Heavy and light chain changes in an antibody Fv against a DUF2577 domain protein from Ammoniphilus

The target is a DUF2577 domain-containing protein from Ammoniphilus, and the sequence used here may be only one domain of it. The binder is an antibody Fv, a heavy variable domain paired with a light one. Every structure and every binding outcome on this page comes from computation; nothing has been measured in a laboratory. Residues are counted straight along each chain as shown, so the numbers differ from the usual antibody schemes.

Target sequence: MEHQIIDLVTQWMKQQEHRSILISKEEDGDLDQVSLTLEDITLGKLERPDPDGYVSPQSLLFHGQGQVINETSGPLPQDVYEIPLFGTWITQNKGDSFQIRTERGIYTIQPH

Starting design, heavy then light: VH: EVQLQQSGAELVKPGASVKLSCTASGFIFTDYKMHWVKQRPEKGLEWIGRINPESGDTKYDPKFQDKATITADTSSNTAYLQLSSLTSEDTAVYYCAGSKKRILLYWGQGTTLTVSS VL: DIQMTQSPASLSASVGETVTITCRASGNVKGLVAWYQQKQGKSPQLLVYNVDNLFDGVPSRFSGSGSGTQYSLKINSLQPEDFGSYYCQHRLYLPFTFGGGTKLEIK

Computed backbone of the complex, before any changes:
């Protein structure tokens, strides 16, 4: 399933003529935004909290030079934006944007 | 069939410059990043840098920033590595490699560069 | 920069044995580790990516494992064609870095 999320996002990105994107995270009324020039999308692995636990959760990693927006503006640290895929998550291709709903927030990816 | 065909062996004098080439076939050239990797026996594999042929954007290991220049020509599906101010430390085999999702999927056959006075 | 410390540097083994090569990253690389095989006189070839995914055509006797900073490549029941050099690599940040390599030789 996690392999499918990277393919879905990559397919959506190919439909866009530009690699500049805005990623918006919404959680409980808070909005955090990053813009970046997308270079690569990869799946990372989060550390297991318990060696006897289930398969380690993954994260979706957006690689590229970018800027954190809002009142704490600055360069995107280490040129990576991470979307942790905790618990149950759902994706939705909205055409002009791609949405990932997680237990810790809703991420919207759109052309910028 | 995917192929990365590299230019032939080079023998050059210290202080000169050289331009190595890597021609791709069997895939859409602009869908991959093109990387260069240096190999000396005592140093193993060293990543030099890469170019995104679609945008022309390059990234280098800081150790090679003043030594190497990576370019690409999308009309000929060819990536280039130019090395300047050659010294004996530049004697090595140089590989090109194509990547997707940061995975070095396809490798050229390598070009041997010998820097000798 | 992330450094990849690979061990052992060399290893002698017989056909049919099982061997394990390890790689330690100087920081968490989030499973963005790949393994390459290089036979003498040839270019490197991808074996394993994203820790445990075998590249197309790679025999199932190869397996990868690990997380965080510790990663391993295991070769079960060595075959004559498995002798050569092996390299790990991280791909999370630039520059990419390789481990120092492991030369696997016939005993």
């Amino acid at each position: 399933m996690e392999h499918q999320i990277i393919d879905l996002v990559t397919q959506w990105m190919k439909q866009q003529e530009h690699r500049s994107i805005l990623i918006s995270k919404e959680e409980d009324g808070d909005l955090d935004q990053v813009s970046l020039t997308l270079e690569d999308i990869t799946l990372g692995k989060l550390e297991r909290p318990d060696p006897d636990g289930y398969v380690s959760p993954q994260s979706l990693l957006f690689h590229g030079q970018g800027q954190v927006i809002n009142e704490t503006s600055g360069p995107l640290p280490q040129d990576v934006y991470e979307i942790p895929l905790f618990g149950t998550w759902i994706t939705q291709n909205k055409g002009d944007s791609f949405q990932i709903r997680t237990e810790r927030g809703i991420y919207t990816i759109q052309p910028h | 069939e995917v192929q990365l065909q590299q230019s032939g062996a080079e023998l050059v004098k210290p202080g000169a410059s050289v331009k190595l080439s890597c021609t791709a076939s069997g895939f859409i050239f602009t869908d991959y990043k093109m990387h260069w990797v240096k190999q000396r026996p005592e140093k193993g594999l060293e990543w030099i840098g890469r170019i995104n042929p679609e945008s022309g954007d390059t990234k280098y290991d800081p150790k090679f920033q003043d030594k190497a220049t990576i370019t690409a020509d999308t009309s000929s599906n060819t990536a280039y590595l130019q090395l300047s101010s050659l010294t004996s430390e530049d004697t090595a085999v140089y590989y090109c490699a194509g990547s997707k999702k940061r995975i070095l999927l396809y490798w050229g056959q390598g070009t041997t560069l010998t820097v000798s006075s | 920069d992330i450094q990849m410390t690979q061990s052992p540097a060399s290893l002698s083994a017989s056909v049919g044995e099982t061997v394990t090569i390890t790689c330690r990253a100087s920081g968490n690389v989030k499973g963005l580790v790949a393994w390459y095989q290089q036979k003498q006189g040839k270019s490197p070839q991808l074996l394993v990516y994203n820790v445990d995914n075998l590249f197309d055509g790679v025999p199932s006797r190869f397996s990868g494992s690990g997380s965080g900073t510790q990663y391993s490549l295991k070769i079960n029941s060595l075959q004559p064609e498995d002798f050569g050099s092996y390299y790990c690599q991280h791909r999370l940040y630039l520059p990419f870095t390789f481990g120092g390599g492991t030369k696997l030789e016939i005993k």

In the starting model the heavy chain covers an acidic patch on the target. Heavy Lys33, Arg50, Lys59 and Arg102 form salt bridges with target Glu39, Asp40 or both, while heavy Asp57 sits near Glu39 with the same negative charge. Heavy Glu54 pairs with target Arg19, and heavy Lys101 pairs with Asp7 and rests against Ile6. The light chain covers the neighbouring strands. Its Lys30 pairs with target Glu82, its Asp52 with Lys45, and its Leu32 lies against Thr42 and Leu61. Light Tyr93 hydrogen-bonds to target Gln78 and touches Val80.

Round 1 combines heavy K101Y, light K30F and light N50A. Benchmarked against the best design so far, this variant is predicted to rank far lower for binding, so none of the changes is kept. Before them, heavy Lys101 (CDR-H3) pairs with target Asp7 and light Lys30 (CDR-L1) with Glu82, while light Asn50 (CDR-L2) only grazes Lys45. The new side chains cannot be placed reliably. Tyrosine and phenylalanine carry no positive charge, so losing two salt bridges probably contributes, though the three changes are not separated.

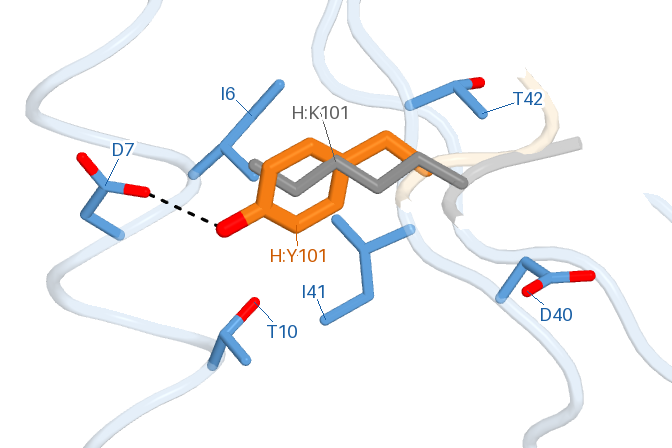
Heavy K101Y, with the old side chain in gray, the new one in orange and target residues Ile6, Asp7, Thr10, Asp40, Ile41 and Thr42 in blue. Each close-up shows one of several predicted models, with close polar atoms joined by dashes; some don't hold up in repeat predictions, and the text doesn't count them.

Round 2 starts again from the same design, with light N50E, light V51A and light L92V. Binding of the target by this binder after the three changes is predicted to deteriorate badly, and the starting design stands. Light Val51 (CDR-L2) lies against target Lys45, and light Leu92 (CDR-L3) lightly touches Leu61, His63 and Val80. Alanine and valine are both smaller than what they replace, which may thin these contacts, but the model gives no trustworthy position for the variant and cannot say which change matters.

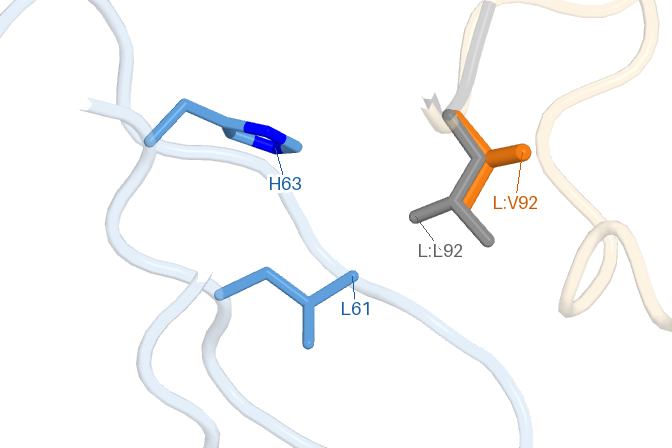
Light L92V laid onto the earlier design's pose, near target Leu61 and His63.

Round 3 tries light N28S, light L32R and light Y93L. The variant is predicted to lose a great deal of affinity for the target, and the best design so far is unchanged. Light Leu32 (CDR-L1) rests on target Thr42 and Leu61, light Tyr93 (CDR-L3) bonds to Gln78, and light Asn28 (CDR-L1) makes only slight contact with Glu47. A plausible reason is that L32R puts a charge where a greasy side chain met Leu61. Y93L also removes a polar group, and no reliable pose shows how the blame divides.

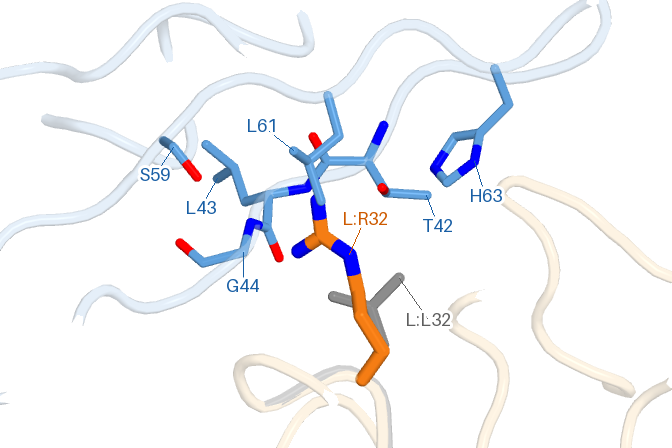
Light L32R laid onto the earlier design's pose, with target Thr42, Leu43, Gly44, Ser59, Leu61 and His63.

Round 4 brings light L32I, light V51F and light N53T. Now, when it comes to this trio, predicted binding to the target gets much worse, and the changes are dropped. The old Leu32 and Val51 sit against the target's strands, at Thr42 and Leu61 and at Lys45 respectively, while light Asn53 (CDR-L2) brushes His3. L32I is a mild swap, whereas V51F adds considerable bulk beside Lys45 and may fit poorly. That remains a guess, because the variant's contacts cannot be read with confidence.

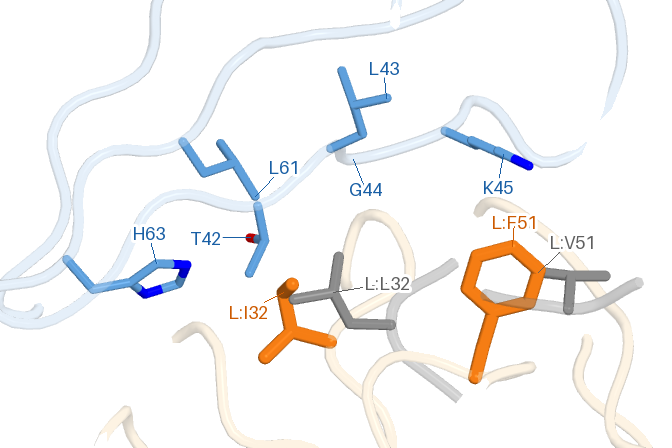
Light L32I and light V51F, with target Thr42, Leu43, Gly44, Lys45, Leu61 and His63.

Round 5 makes heavy R102W, light N28D and light K30R. According to the structural model, this combination strongly decreases predicted binding to the target, so the starting design is kept. Heavy Arg102 (CDR-H3) pairs with target Glu39 and Asp40 and also lies along Thr42 and His63. Tryptophan is large but uncharged, so it cannot replace those salt bridges, which is a likely part of the loss. Light N28D adds a negative charge near target Glu47, which may also hurt, while K30R keeps its positive charge.

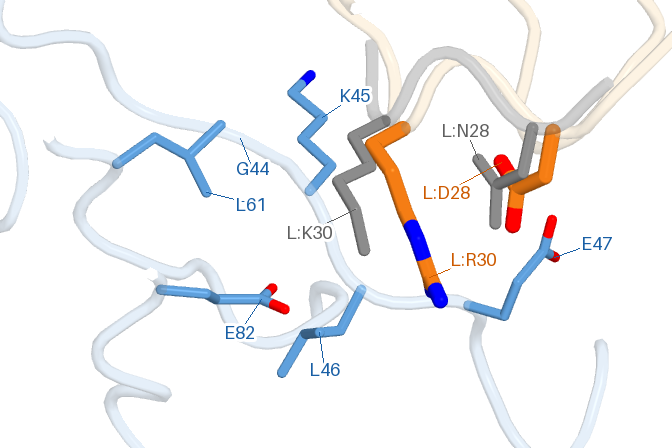
Light K30R and light N28D laid onto the earlier design's pose, with target Gly44, Lys45, Leu46, Glu47, Leu61 and Glu82.

Round 6 consists of heavy R50H, heavy R102H and light N50T. Versus the best design so far, this variant is probably much the weaker binder by prediction, and nothing carries forward. Heavy Arg50 (CDR-H2) and Arg102 both form salt bridges with target Glu39, and Arg102 reaches Asp40 too. Histidine is shorter than arginine and often uncharged, so both changes probably weaken the hold on the acidic patch. The model offers no dependable pose to confirm this, and N50T cannot be judged separately.

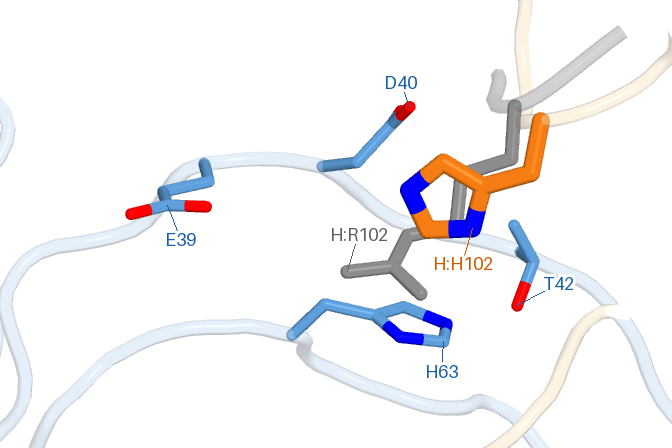
Heavy R102H, with target Glu39, Asp40, Thr42 and His63.

Round 7 is a single change, light L92F. Benchmarked against the best design so far, it is predicted to rank about equally for binding, and the starting design remains the reference. Leu92 only skims the target, whereas Phe92 lies against Leu61, Gln78 and Val80 and its backbone hydrogen-bonds to His63. Elsewhere, light Lys30 loses its contact with Leu61, and light Tyr93 loses its hydrogen bond to Gln78 and its contact with Val80. The larger aromatic ring seems to gain contacts at its neighbours' expense.

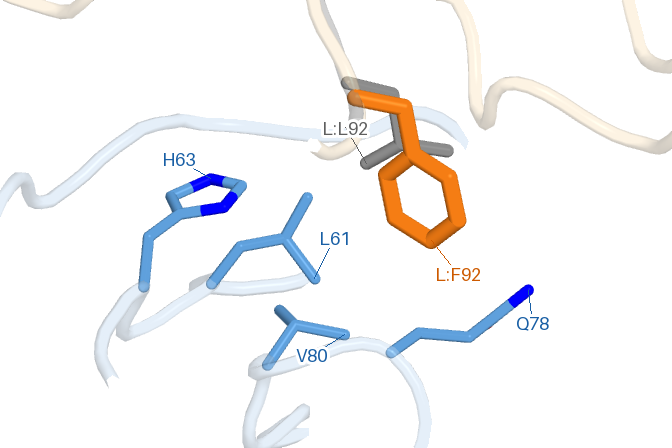
Light L92F, with target Leu61, His63, Gln78 and Val80.

Round 8 pairs heavy N52D with light Y93M. Binding of the target by this binder after the two changes is predicted to improve, and both are carried forward as the best design so far. Heavy Asn52 (CDR-H2) had no steady contact, while Asp52 forms a salt bridge with target Arg19. Light Met93 still touches Gln78 but gives up tyrosine's hydrogen bond and its contact with Val80. The new opposite-charge pair is the likelier source of the gain, although the two changes were never tested apart.

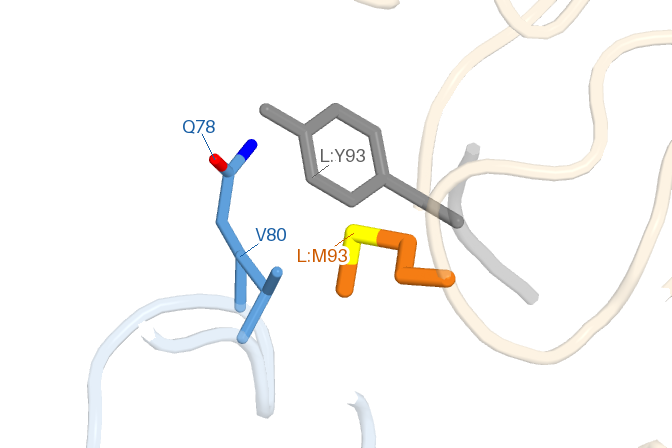
Light Y93M, with target Gln78 and Val80.

Round 9 builds on that design with heavy S55Q, heavy R102T and light N28Y. The variant is predicted to lose much of its affinity for the target, and the round 8 design stays in place. Heavy Ser55 (CDR-H2) and light Asn28 make only passing contact, with Arg19 and Glu47, so the weightiest loss on paper is Arg102. Threonine is short and uncharged and cannot pair with Glu39 or Asp40. The new side chains have no reliable placement, so S55Q and N28Y may contribute as well.

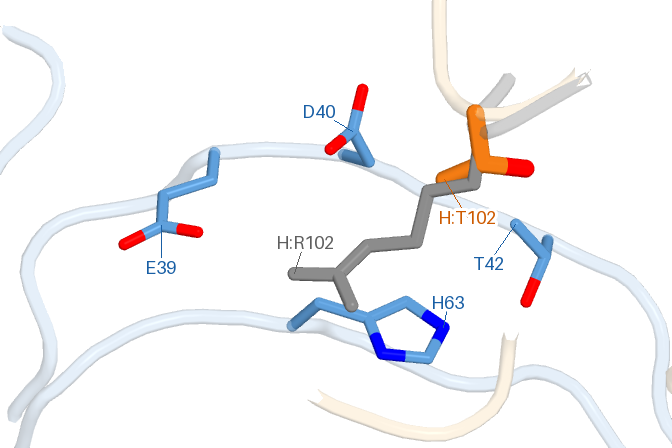
Heavy R102T laid onto the earlier design's pose, with target Glu39, Asp40, Thr42 and His63.

Round 10 tests heavy R102K with light L92G. Now, when it comes to this pair, predicted binding to the target gets far worse, and neither change is kept. Lysine preserves the positive charge facing Glu39 and Asp40, but it lacks arginine's broad, flat end group, which may matter where Arg102 also lies against Thr42 and His63. Glycine, for its part, removes the whole side chain at light 92. Without a trustworthy pose, the two effects cannot be told apart.

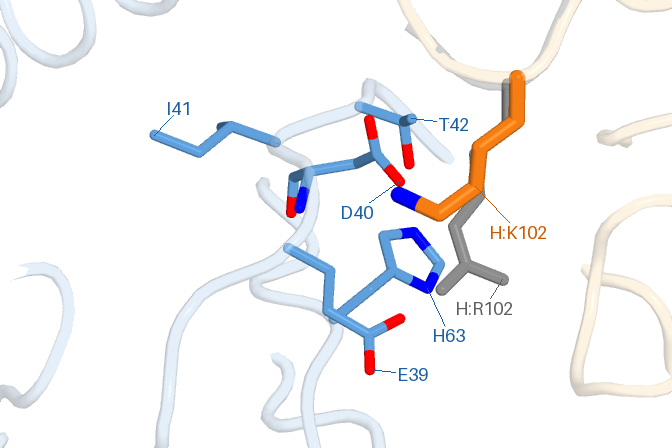
Heavy R102K laid onto the earlier design's pose, with target Glu39, Asp40, Ile41, Thr42 and His63.

Round 11 changes only CDR-L1 and CDR-L2, with light N28S, light K30R and light V51S. According to the structural model, the trio leaves predicted binding to the target about where it was, so the round 8 design remains the best so far. Ser28 now hydrogen-bonds to target Glu47, Arg30 keeps the salt bridge with Glu82 and adds a bond to Gln78, and Ser51 swaps Val51's contact with Lys45 for a hydrogen bond. Arg30 does lose the contact with Leu61. The polar gains may simply offset the lost nonpolar contact.

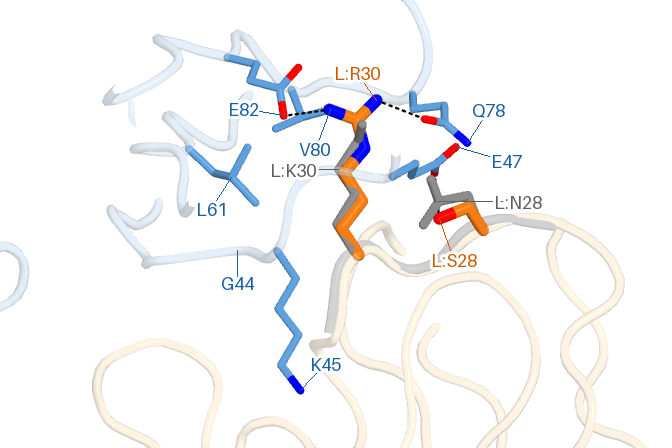
Light K30R and light N28S, with target Gly44, Lys45, Glu47, Leu61, Gln78, Val80 and Glu82.

Round 12 joins heavy K101V to light M93Y, which restores the original tyrosine. Versus the best design so far, the variant is probably the weaker binder by prediction, and both changes are discarded. Tyr93 recovers its hydrogen bond to Gln78 and its contact with Val80, yet the outcome is still worse. Val101 only grazes Asp40, Ile41 and Thr42, and no longer reaches Ile6 or Asp7. The shorter, uncharged side chain may explain the drop, but the contacts do not settle it.

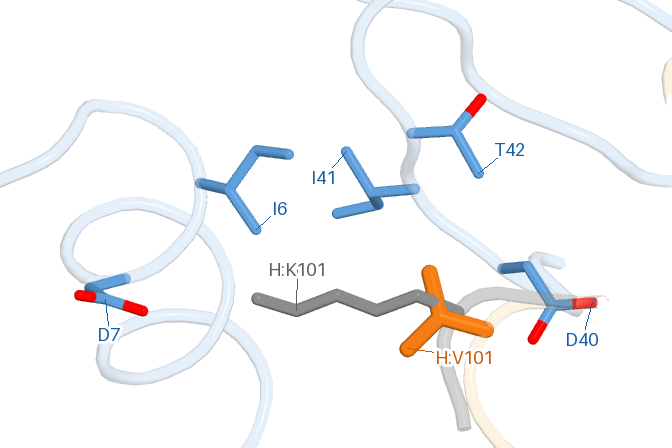
Heavy K101V, with target Ile6, Asp7, Asp40, Ile41 and Thr42.

Round 13 repeats light L92F, this time on the round 8 design. Benchmarked against the best design so far, it is again predicted to rank about equally for binding, and Leu92 stays. Phe92 lies against target Leu61, Gln78 and Val80 and keeps the backbone bond to His63. Heavy Lys101 regains contact with Ile6, and heavy Arg102 gains a hydrogen bond to His63, while light Lys30 loses Leu61. The contacts look richer on balance, and they do not explain why the prediction hardly moves.

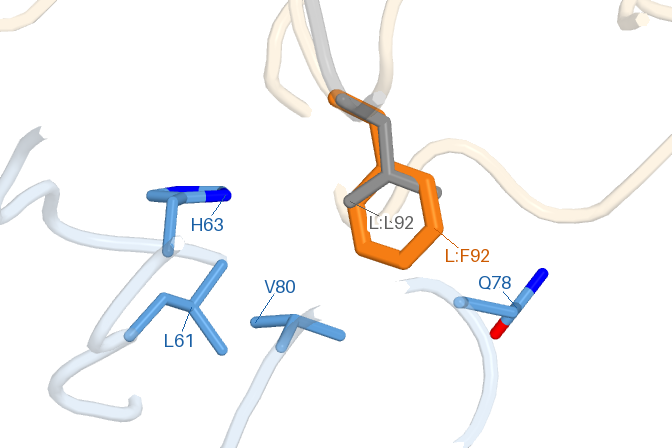
Light L92F on the later design, with target Leu61, His63, Gln78 and Val80.

Round 14 is light L94Y alone. Binding of the target by this binder after L94Y is predicted to improve, and the change joins the best design so far. Leu94 (CDR-L3) had only a faint touch on target Glu39, whereas Tyr94 lies against Glu39 and hydrogen-bonds to it. The gain comes despite losses on the heavy chain, where Lys33 drops its bond to the Glu39 backbone and Glu54 its salt bridge with Arg19. Tyrosine's polar group probably suits an acidic neighbour better than leucine does.

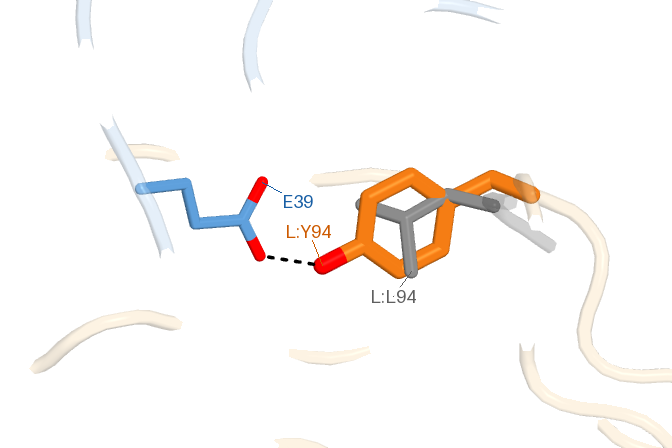
Light L94Y, with target Glu39.

Round 15 combines heavy K101H, light R91N and light L92F. The variant is predicted to gain affinity for the target, and all three changes carry forward. His101 lies against Ile6 and Thr10 and hydrogen-bonds to the backbone of Ile41, where Lys101 had only loose contacts. Phe92 touches Gln78 and Val80, and light 91 (CDR-L3) has no steady target contact before or after. Heavy Asp31 also gains a salt bridge with Lys14. His101's firmer contacts may drive the gain, but no variant isolates them.

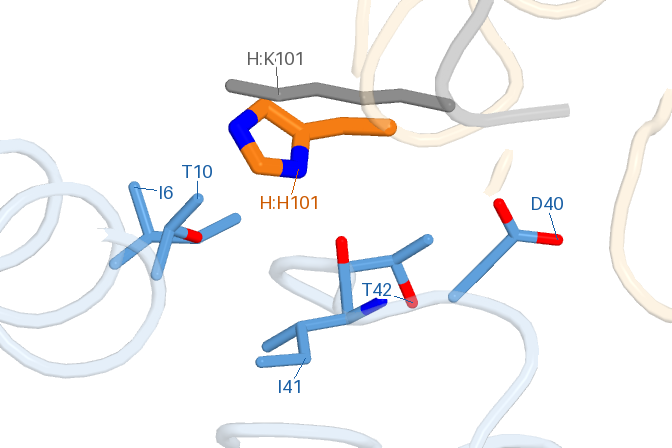
Heavy K101H, with target Ile6, Thr10, Asp40, Ile41 and Thr42.

Round 16 changes heavy K59I and light F92V. Now, when it comes to this pair, predicted binding to the target gets far worse, and the round 15 design stands. Heavy Lys59 (CDR-H2) forms a salt bridge with Glu39, while Ile59 has no steady contact at all. Val92 merely brushes His63 and Gln78, where Phe92 had lain against Gln78 and Val80. Losing a charge partner for Glu39 is a probable cause, with the smaller light-chain residue perhaps adding to it.

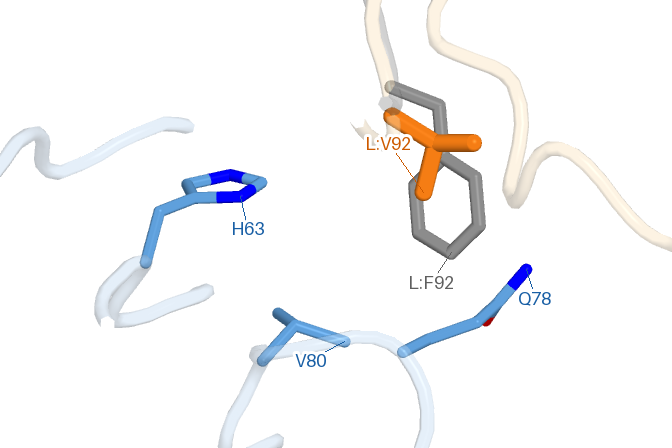
Light F92V, with target His63, Gln78 and Val80.

Round 17 is light L32V alone. According to the structural model, it leaves predicted binding to the target about the same, so Leu32 is retained. Val32 still touches Thr42 but no longer reaches Leu61. Light Lys30 takes up contact with Leu61 and Phe92 with His63, while light Met93 lets go of Gln78. Valine is a slightly smaller nonpolar residue, and the neighbours appear to make up for what it loses.

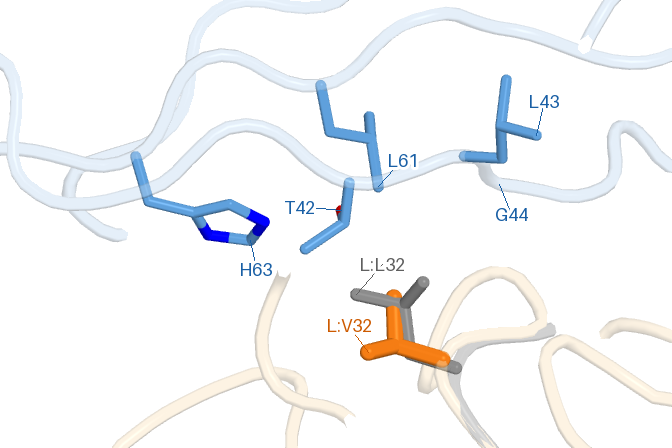
Light L32V, with target Thr42, Leu43, Gly44, Leu61 and His63.

The best design overall is therefore the one from round 15. It carries heavy N52D and K101H with light R91N, L92F, Y93M and L94Y, and it is predicted to bind far better than the starting design.

Final design, heavy then light: VH: EVQLQQSGAELVKPGASVKLSCTASGFIFTDYKMHWVKQRPEKGLEWIGRIDPESGDTKYDPKFQDKATITADTSSNTAYLQLSSLTSEDTAVYYCAGSKHRILLYWGQGTTLTVSS VL: DIQMTQSPASLSASVGETVTITCRASGNVKGLVAWYQQKQGKSPQLLVYNVDNLFDGVPSRFSGSGSGTQYSLKINSLQPEDFGSYYCQHNFMYPFTFGGGTKLEIK

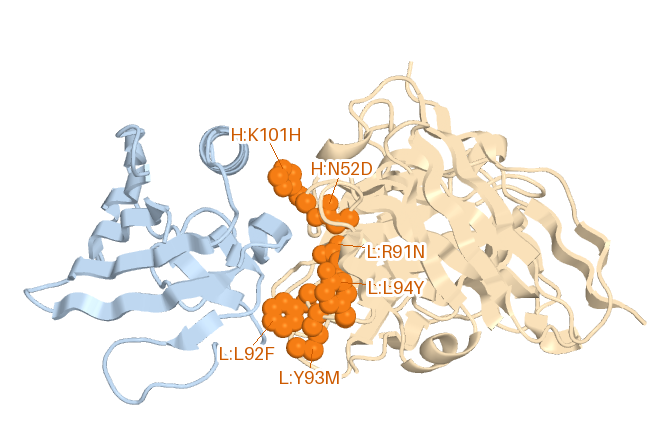
The whole final complex, with the target in pale blue, the binder in pale orange and the side chains that differ from the start as orange spheres.

What the predictions favor is, first, a binder that answers the target's charges. Glu39 and Asp40 want positive side chains, supplied by heavy Lys33, Arg50, Lys59 and Arg102. All four replacements of Arg102, lysine included, came out far worse, though always alongside other changes, so arginine is the safe choice there. Target Arg19 and Lys14 suit acidic partners such as heavy Asp52 and Asp31, and light Asp52 does the same for Lys45. Light 30 should stay positive to face Glu82; arginine appears tolerable there, while phenylalanine appeared only in a losing group.

Around these charges, the predictions favor side chains that fit closely. Heavy 101 does best as histidine, against Ile6, Thr10 and the Ile41 backbone, although its partners share the credit. Light 94 favors tyrosine beside Glu39, the clearest lesson here because that change was tested alone. Light 32 wants a modest nonpolar residue against Thr42, and valine serves about as well as leucine. At light 92, phenylalanine alone is neutral, while valine and glycine appear only in losing combinations. Light 93 remains open, since methionine and tyrosine were never compared on their own. The things to avoid are removing positive charge opposite Glu39 and Asp40, adding negative charge near Glu39 or Glu47, and shrinking several contact residues at once.